Nanobody substitutions at the surface of an RCK C-terminal domain

The target is an RCK C-terminal domain-containing protein from a Clostridiales bacterium, possibly represented here by a single domain. Its site lies mostly across strands and their adjoining loops. Every structure and every statement about binding below comes from computation, and none from measurement.

Target sequence: MKNNKKAEEESESSGKIIIEVPVCADSQIDNKMLKDIKLPENCLVVSIKRGNKEIIPRGNVLIKSGDILILLVNEKEEALMKERLLNMTGKPII

Starting nanobody, 114 residues: QVQLQESGGGLVQAGGSLRLSCAASGSSIGDKYAGWYRQAPGKQREFVAISDSSFGIAAGSVKGRFTISRDNAKNTVYLQMNSLEPEDTAVYYCNVWENYDLYWGQGTQVTVSA

A model of the two together, with the target as the first chain:
């Protein structure tokens, strides 16, 4: 079957996805306000899961270890974005 | 300041469809992110869908059933809800992101009966 047309259209208009990224202790963003962290371009936090709660991602929300960030990212850049986000949210490699 | 007013909620039987509208006034939604959240009784407000001028995506729990769209000329965002189930019963809130903050409407009730 011919998939080339579908792939082109996805890359133009439907090329974003939602991913989940956990925040680890001692990460660069632990205990920082959402508005103050330097998220990659074309990346938006749409929700924050904290235990049983879903936190609305206002700019003045403090990010805590144990949070799961629910992010909108560009599908074409998914692998790069996951790498950059995990560096910000994960433990440093010792 | 943007002001948001949701409409289109109501009572519908399981398997049915509704289209919610969110009319913005006071400022343009333009290229701003706009979305839909919902809150069932006794539960936290949860993410449903988000859009900008060129794309829209729904949360995994409603993927394939709900579609967000917008009409910038009418300064309006829509949520098309298909194959509704009783667990979709909630107050649905429209929002717009501006300067890393969220502006909300007052909500519209959607009730899905078995």
């Amino acid at each position: 079957m011919k998939n080339n047309k579908k792939a082109e259209e996805e890359s133009e208009s439907s090329g974003k996805i939602i991913i989940e990224v956990p925040v680890c202790a001692d990460s660069q963003i632990d205990n920082k306000m959402l508005k103050d962290i330097k998220l990659p371009e074309n990346c938006l936090v749409v929700s924050i899961k904290r235990g049983n709660k879903e936190i609305i991602p206002r700019g003045n929300v403090l990010i805590k270890s144990g949070d799961i960030l629910i992010l909108l990212v560009n599908e074409k850049e998914e692998a790069l974005m996951k790498e950059r986000l995990l560096n910000m949210t994960g433990k440093p490699i010792i | 300041q943007v002001q948001l007013q949701e409409s289109g909620g109501g009572l519908v039987q399981a398997g049915g469809s509704l289209r919610l509208s969110c009319a913005a006034s006071g400022s343009s939604i333009g290229d701003k992110y706009a979305g839909w959240y919902r809150q069932a009784p006794g539960k936290q407000r949860e993410f449903v869908a988000i859009s900008d001028s060129s794309f829209g995506i729904a949360a995994g729990s409603v993927k394939g059933r709900f579609t967000i769209s917008r009409d910038n000329a009418k300064n309006t965002v829509y949520l098309q809800m298909n194959s509704l189930e009783p667990e979709d019963t909630a107050v649905y809130y429209c929002n717009v992101w501006e300067n890393y903050d969220l502006y909300w409407g007052q909500g519209t009730q959607v009730t899905v009966s078995a």

Numbering runs sequentially along each chain and follows no antibody scheme. The target presents a hydrophobic patch of Ile18, Leu44, Val46 and Leu72, bordered by Lys16, and a stretch running from Lys53 to Gly59. The starting nanobody meets these through all three CDRs and its framework. Each mutant is made from, and compared with, the current lead, initially the starting design. All changes are to the binder.

The first mutant is Ile50Thr/Tyr100Arg. Ile50 in CDR2 rests on target Val46 and Leu72, while Tyr100 in CDR3 touches target Lys35 and shares a backbone hydrogen bond with Gly59. Under these changes, predicted affinity falls sharply. No reliable pose emerges. A polar threonine on the hydrophobic patch and an arginine beside a lysine are both plausible causes.

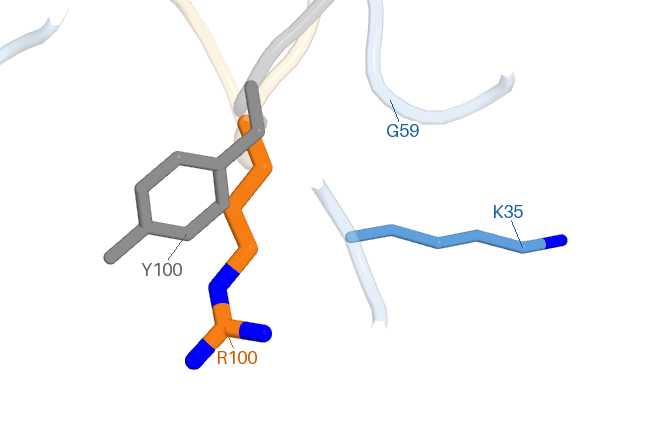
Tyr100Arg near target Lys35 and Gly59, with the old side chain gray, the new one orange and target residues blue. These views use one predicted model apiece and draw its polar contacts as dashes; the discussion ignores those that don't recur across predictions.

Ile57Gly/Leu102Val alters a CDR2 residue lying against target Ile17 and Ile18 and a CDR3 residue lying against target Ile56 and Arg58. We would expect this mutant to bind more weakly than the current lead. Neither replacement keeps a steady contact, presumably because the shortened residues no longer reach the target.

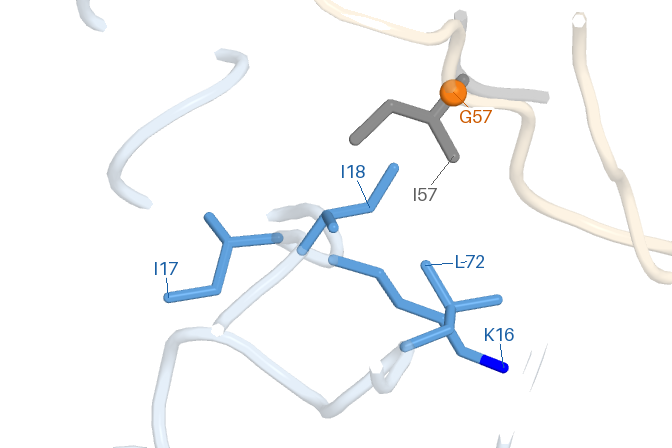
Ile57Gly with target Lys16, Ile17, Ile18 and Leu72.

Ile57Val/Trp97Tyr changes the same isoleucine together with Trp97 in CDR3, which sits on target Leu44. The predicted outcome for engagement is an improvement, and the mutant becomes the current lead. Val57 meets target Lys16, Ile18 and Leu72. Tyr97 keeps Leu44, adds Pro57 and forms a hydrogen bond to the backbone of Val45, although binder Leu102 leaves target Ile56. The new bond may help, but either change could account for the gain.

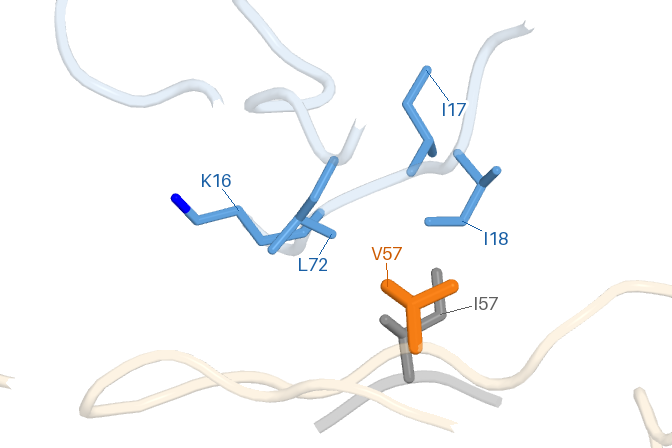
Ile57Val with target Lys16, Ile17, Ile18 and Leu72.

In Tyr33Val/Phe55Tyr/Val57Tyr, the original Tyr33 of CDR1 covers target Leu44 and Leu72, Phe55 of CDR2 lies by target Ser14 and Gly15, and Val57 touches target Lys16, Ile18 and Leu72. Computed affinity drops steeply. The complex cannot be placed with confidence. Removing a ring from the patch while crowding its edge with another may spoil the fit.

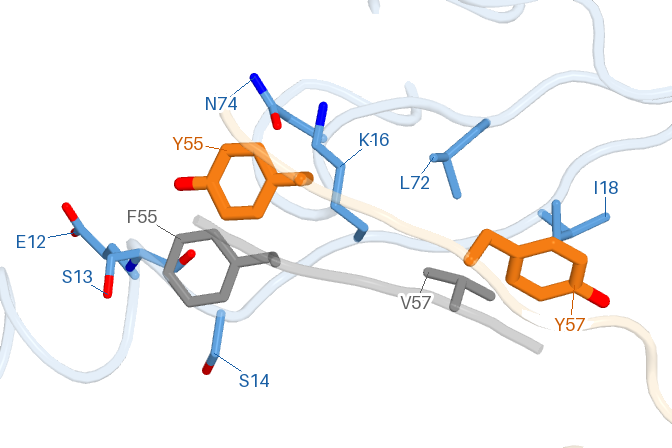
Phe55Tyr and Val57Tyr near target Ser14, Lys16, Ile18 and Leu72.

Gly30Ser/Phe55Leu combines a CDR1 position that has no steady contact with the phenylalanine beside target Ser14 and Gly15. Binding is expected to be stronger, and both changes are carried forward. Ser30 stays clear of the target, Leu55 touches only Gly15, and binder Val57 loses target Leu72. These contacts do not explain the gain.

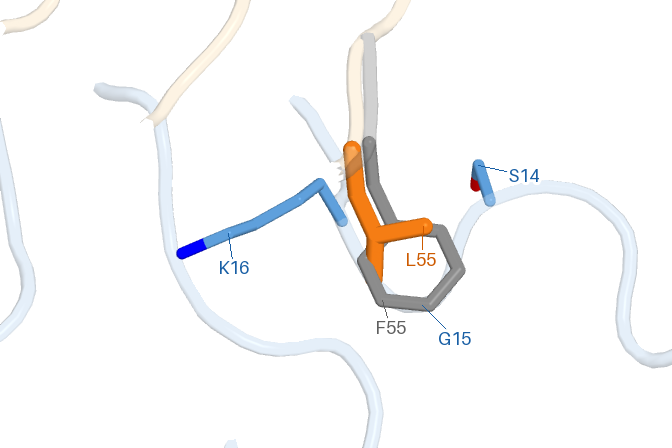
Phe55Leu with target Ser14, Gly15 and Lys16.

Lys32Leu/Ala34Thr replaces two CDR1 residues that flank Tyr33 without consistently touching the target. The modelled result is a loss of engagement. The new residues make no steady contact either, so any effect is probably indirect.

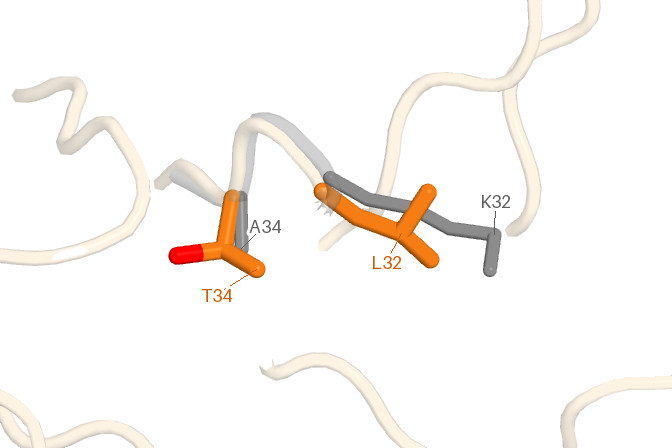
Lys32Leu and Ala34Thr, with no target residue close enough to draw.

Ala34Thr/Asn99Gly pairs the same threonine with a change in CDR3, where Asn99 also lacks a steady contact. Predicted affinity holds about level, and the current lead is kept. Both positions remain off the target. Binder Tyr100 trades target Leu39 for packing against Lys35 and Gly59, and framework Gln44 releases target Lys53 and Glu54, so gains and losses may cancel.

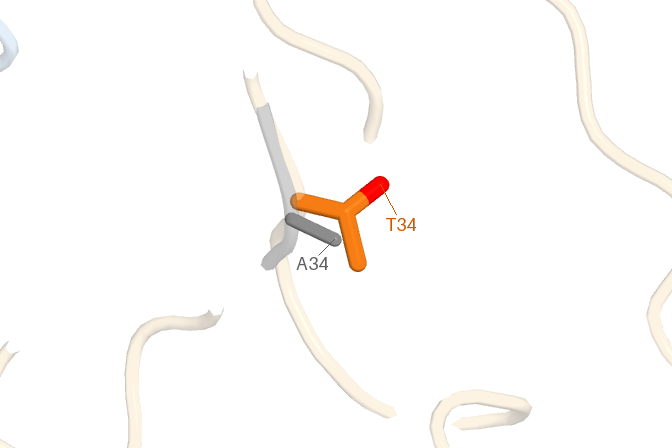
Ala34Thr, with no target residue close enough to draw.

Tyr97Asn/Leu102Phe replaces the tyrosine that contacts target Leu44, Pro57 and the Val45 backbone, and a leucine now resting on target Pro57. We would expect binding on par with the current lead, which stays in place. Asn97 retains only Leu44, whereas Phe102 spreads over Ile56, Pro57 and Arg58. The larger ring may make up for what is surrendered at position 97.

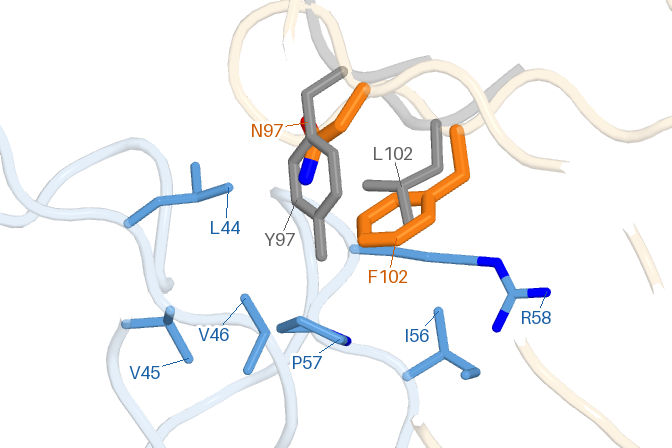
Tyr97Asn and Leu102Phe with target Leu44 to Val46 and Ile56 to Arg58.

Lys32Leu/Ala34Thr/Asn99Gly brings together three changes at positions with no steady target contact. Modelled engagement improves, making this the current lead. None of the new residues touches the target consistently. Since neither pair tried earlier helps, the benefit appears to depend on the combination, perhaps through the shapes of the loops bearing binder Tyr33 and Tyr100. Direct contacts offer no explanation.

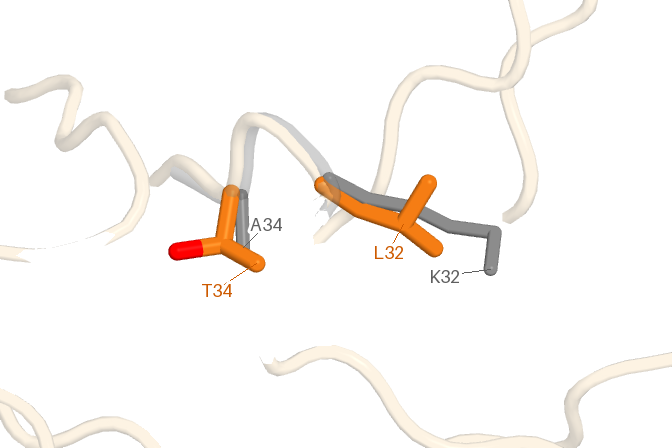
Lys32Leu and Ala34Thr, with no target residue near enough to be shown.

Tyr33Leu/Ile50Phe/Tyr100Leu involves three residues around target Leu44. Tyr33 also touches target Leu72, and Ile50 both Val46 and Leu72. In the current lead, Tyr100 additionally lies against target Leu34, Leu39, Val45 and Pro57, with hydrogen bonds to the backbones of Val45 and Gly59. Predicted affinity goes down greatly. No dependable pose is found. As all three replacements are hydrophobic, shape and hydrogen bonding seem to matter beyond hydrophobicity alone.

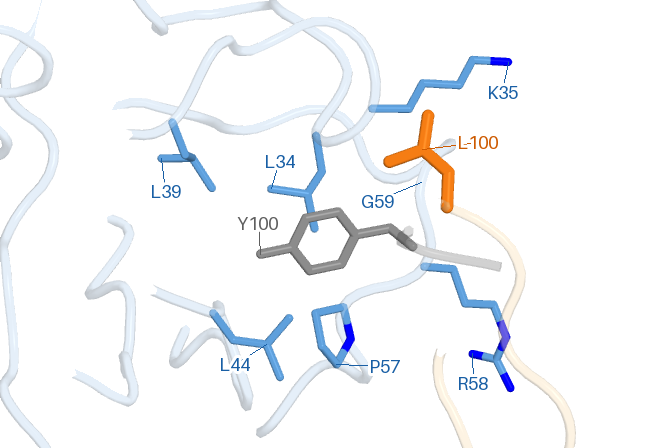
Tyr100Leu laid onto the earlier design's pose, near target Leu34, Leu39, Leu44, Pro57 and Gly59.

Tyr97Phe/Tyr100Ser changes the two tyrosines that pack against target Leu44 and Pro57 and bond to the Val45 backbone. Binding is expected to be weaker than the current lead's. Phe97 preserves the packing but has no hydroxyl for the bond. Ser100 keeps the backbone link to Gly59 and touches Lys35, abandoning the hydrophobic cluster. Binder Leu102 gains target Ile56, while Val57 loses target Lys16. Losing both Val45 bonds and the ring at position 100 is the likely cost.

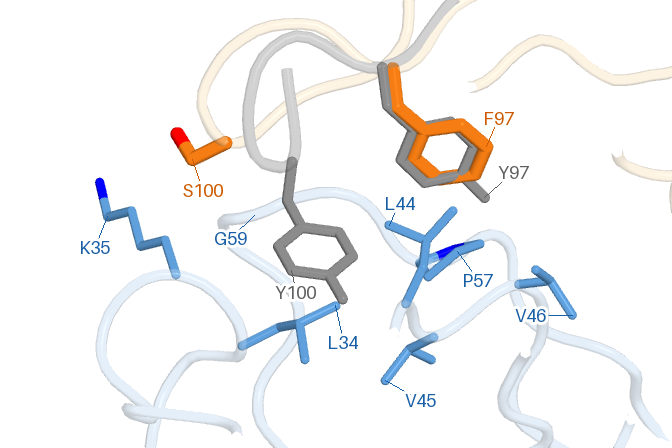
Tyr97Phe and Tyr100Ser with target Leu34, Lys35, Leu44, Val45, Pro57 and Gly59.

Tyr33Phe/Asp52Leu alters the ring over target Leu44 and Leu72 and the CDR2 aspartate that forms a salt bridge with target Lys16. The computed outcome is a large loss. Phe33 retains both contacts and binder Val57 regains target Leu72, but Leu52 merely rests against Lys16. The broken salt bridge, which leaves the lysine without its countercharge, is the likelier cause, though the missing hydroxyl could contribute.

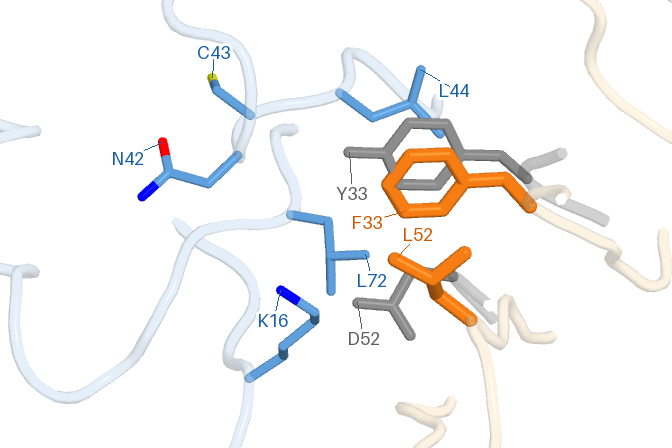
Tyr33Phe and Asp52Leu with target Lys16, Leu44 and Leu72.

Tyr33Asn/Tyr100Leu substitutes the tyrosine on target Leu44 and Leu72 and the one reaching toward target Leu34 and Leu39. Modelled affinity declines severely. Asn33 touches only Leu44, and Leu100 only Leu34 and Lys35, without either hydrogen bond. Binder Tyr97 and Leu102 also leave target Pro57, and Val57 leaves target Lys16, suggesting that the two rings help seat their neighbors.

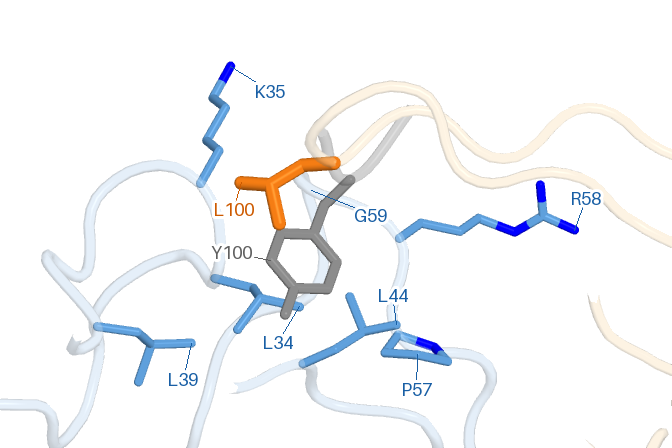
Tyr100Leu with target Leu34, Lys35, Leu39, Leu44, Pro57 and Gly59.

Tyr33Arg/Asp52Leu returns to the ring on target Leu44 and Leu72 and the acid paired with target Lys16. We would expect far weaker binding. No credible pose is obtained. A positive charge on the hydrophobic patch, near a lysine deprived of its partner, is probably poorly tolerated.

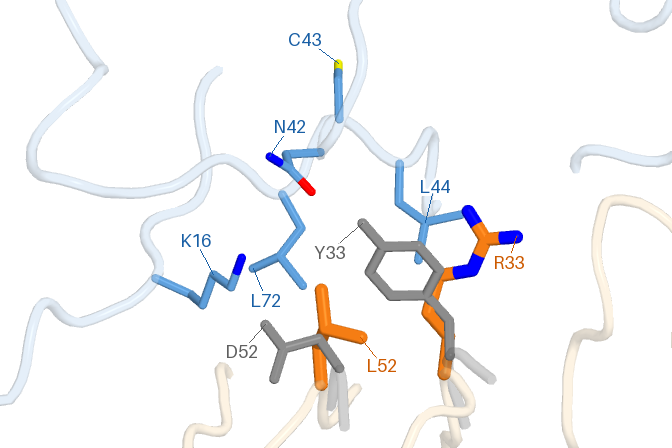
Tyr33Arg and Asp52Leu with target Lys16, Leu44 and Leu72.

In Asp52Ser/Leu55Tyr/Tyr100Ser, the first two original residues now both contact target Lys16, and the third fills the cluster around target Leu39. Predicted engagement suffers a major loss. The binder's placement is uncertain. Serine can supply neither the aspartate's charge nor the tyrosine's bulk, so both flanks of the interface may weaken together.

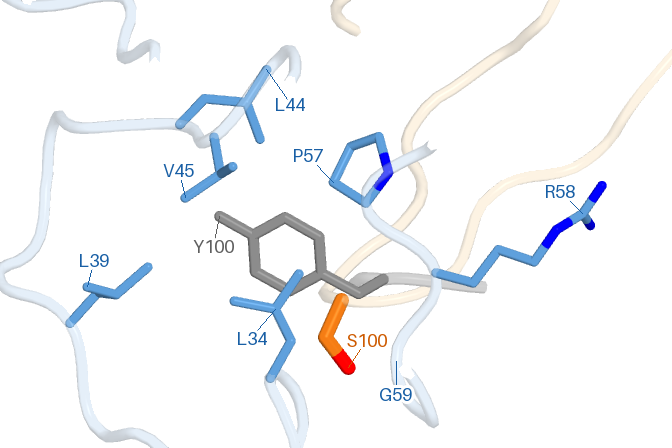
Tyr100Ser with target Leu34, Leu39, Leu44, Val45, Pro57 and Gly59.

Asp52Ser/Tyr97Leu replaces the partner of target Lys16 and a ring that contacts target Leu44, Pro57 and the Val45 backbone. Computed affinity falls a long way. Again there is no trustworthy pose. Position 97 accepted asparagine when accompanied by Phe102, so suspicion rests more on the missing charge, although leucine may also fit badly.

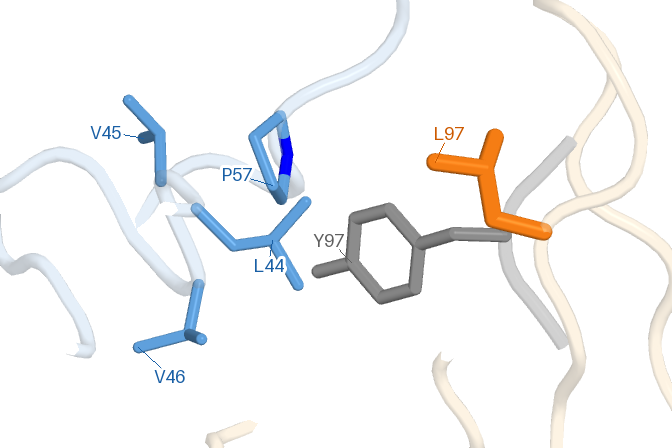
Tyr97Leu laid onto the earlier design's pose, with target Leu44, Val45, Val46 and Pro57.

Asp52Leu/Tyr97Trp/Tyr100Gly changes the acid at target Lys16 and both tyrosines bonded to target Val45. Binding is expected to be much weaker than the current lead's. The prediction yields no convincing complex. Tryptophan served at position 97 in the starting design, which points toward the lost salt bridge and the emptied position 100 as the main causes.

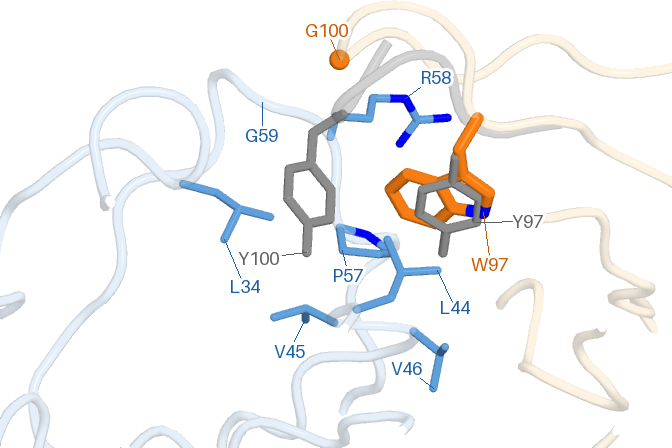
Tyr97Trp and Tyr100Gly laid onto the earlier design's pose, near target Leu34, Leu44, Val45, Pro57 and Gly59.

The best design overall is the lead established by Lys32Leu/Ala34Thr/Asn99Gly, which also carries Gly30Ser/Phe55Leu and Ile57Val/Trp97Tyr. It is predicted to bind far better than the starting nanobody, with a confidently modelled interface.

Final sequence: QVQLQESGGGLVQAGGSLRLSCAASGSSISDLYTGWYRQAPGKQREFVAISDSSLGVAAGSVKGRFTISRDNAKNTVYLQMNSLEPEDTAVYYCNVYEGYDLYWGQGTQVTVSA

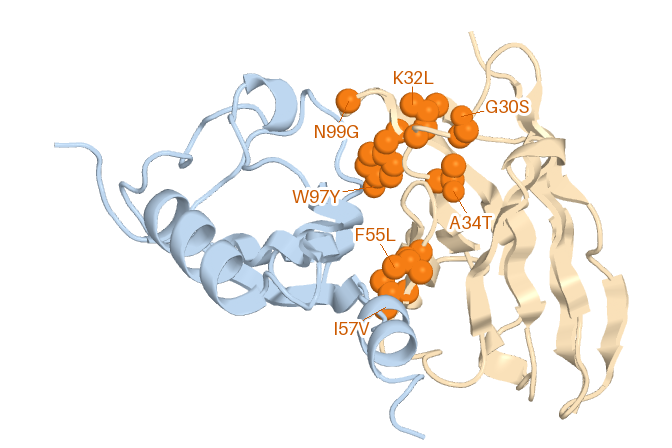
The whole final complex, with the target pale blue, the binder pale orange and side chains that differ from the start as orange spheres.

Against this target, the predictions favor close hydrophobic packing bordered by specific polar bonds. On the binder, Tyr33 and Ile50 cover the patch of target Leu44, Val46 and Leu72, with a modest aliphatic residue such as Val57 at its edge. An acid at position 52 answers target Lys16, with Leu55 alongside. Tyrosine at 100 fills the cluster around target Leu34, Leu39 and Pro57 and, like Tyr97, reaches the Val45 backbone. Position 97 seems more forgiving, at least with a ring at 102. The framework, never varied, also contributes: Tyr37, Arg45 and Trp104 surround target Ile56, Phe47 lies on target Ile18 and Val46, and Tyr37, Gln44 and Phe47 add hydrogen bonds.

The predictions disfavor removing the charge at 52, replacing the tyrosines at 33 and 100, disturbing Ile50, or shortening 57 and 102 together. Because every mutant carries several changes, these preferences are inferred from combinations. Loop positions away from the target are also best judged together, since their predicted effects do not simply add.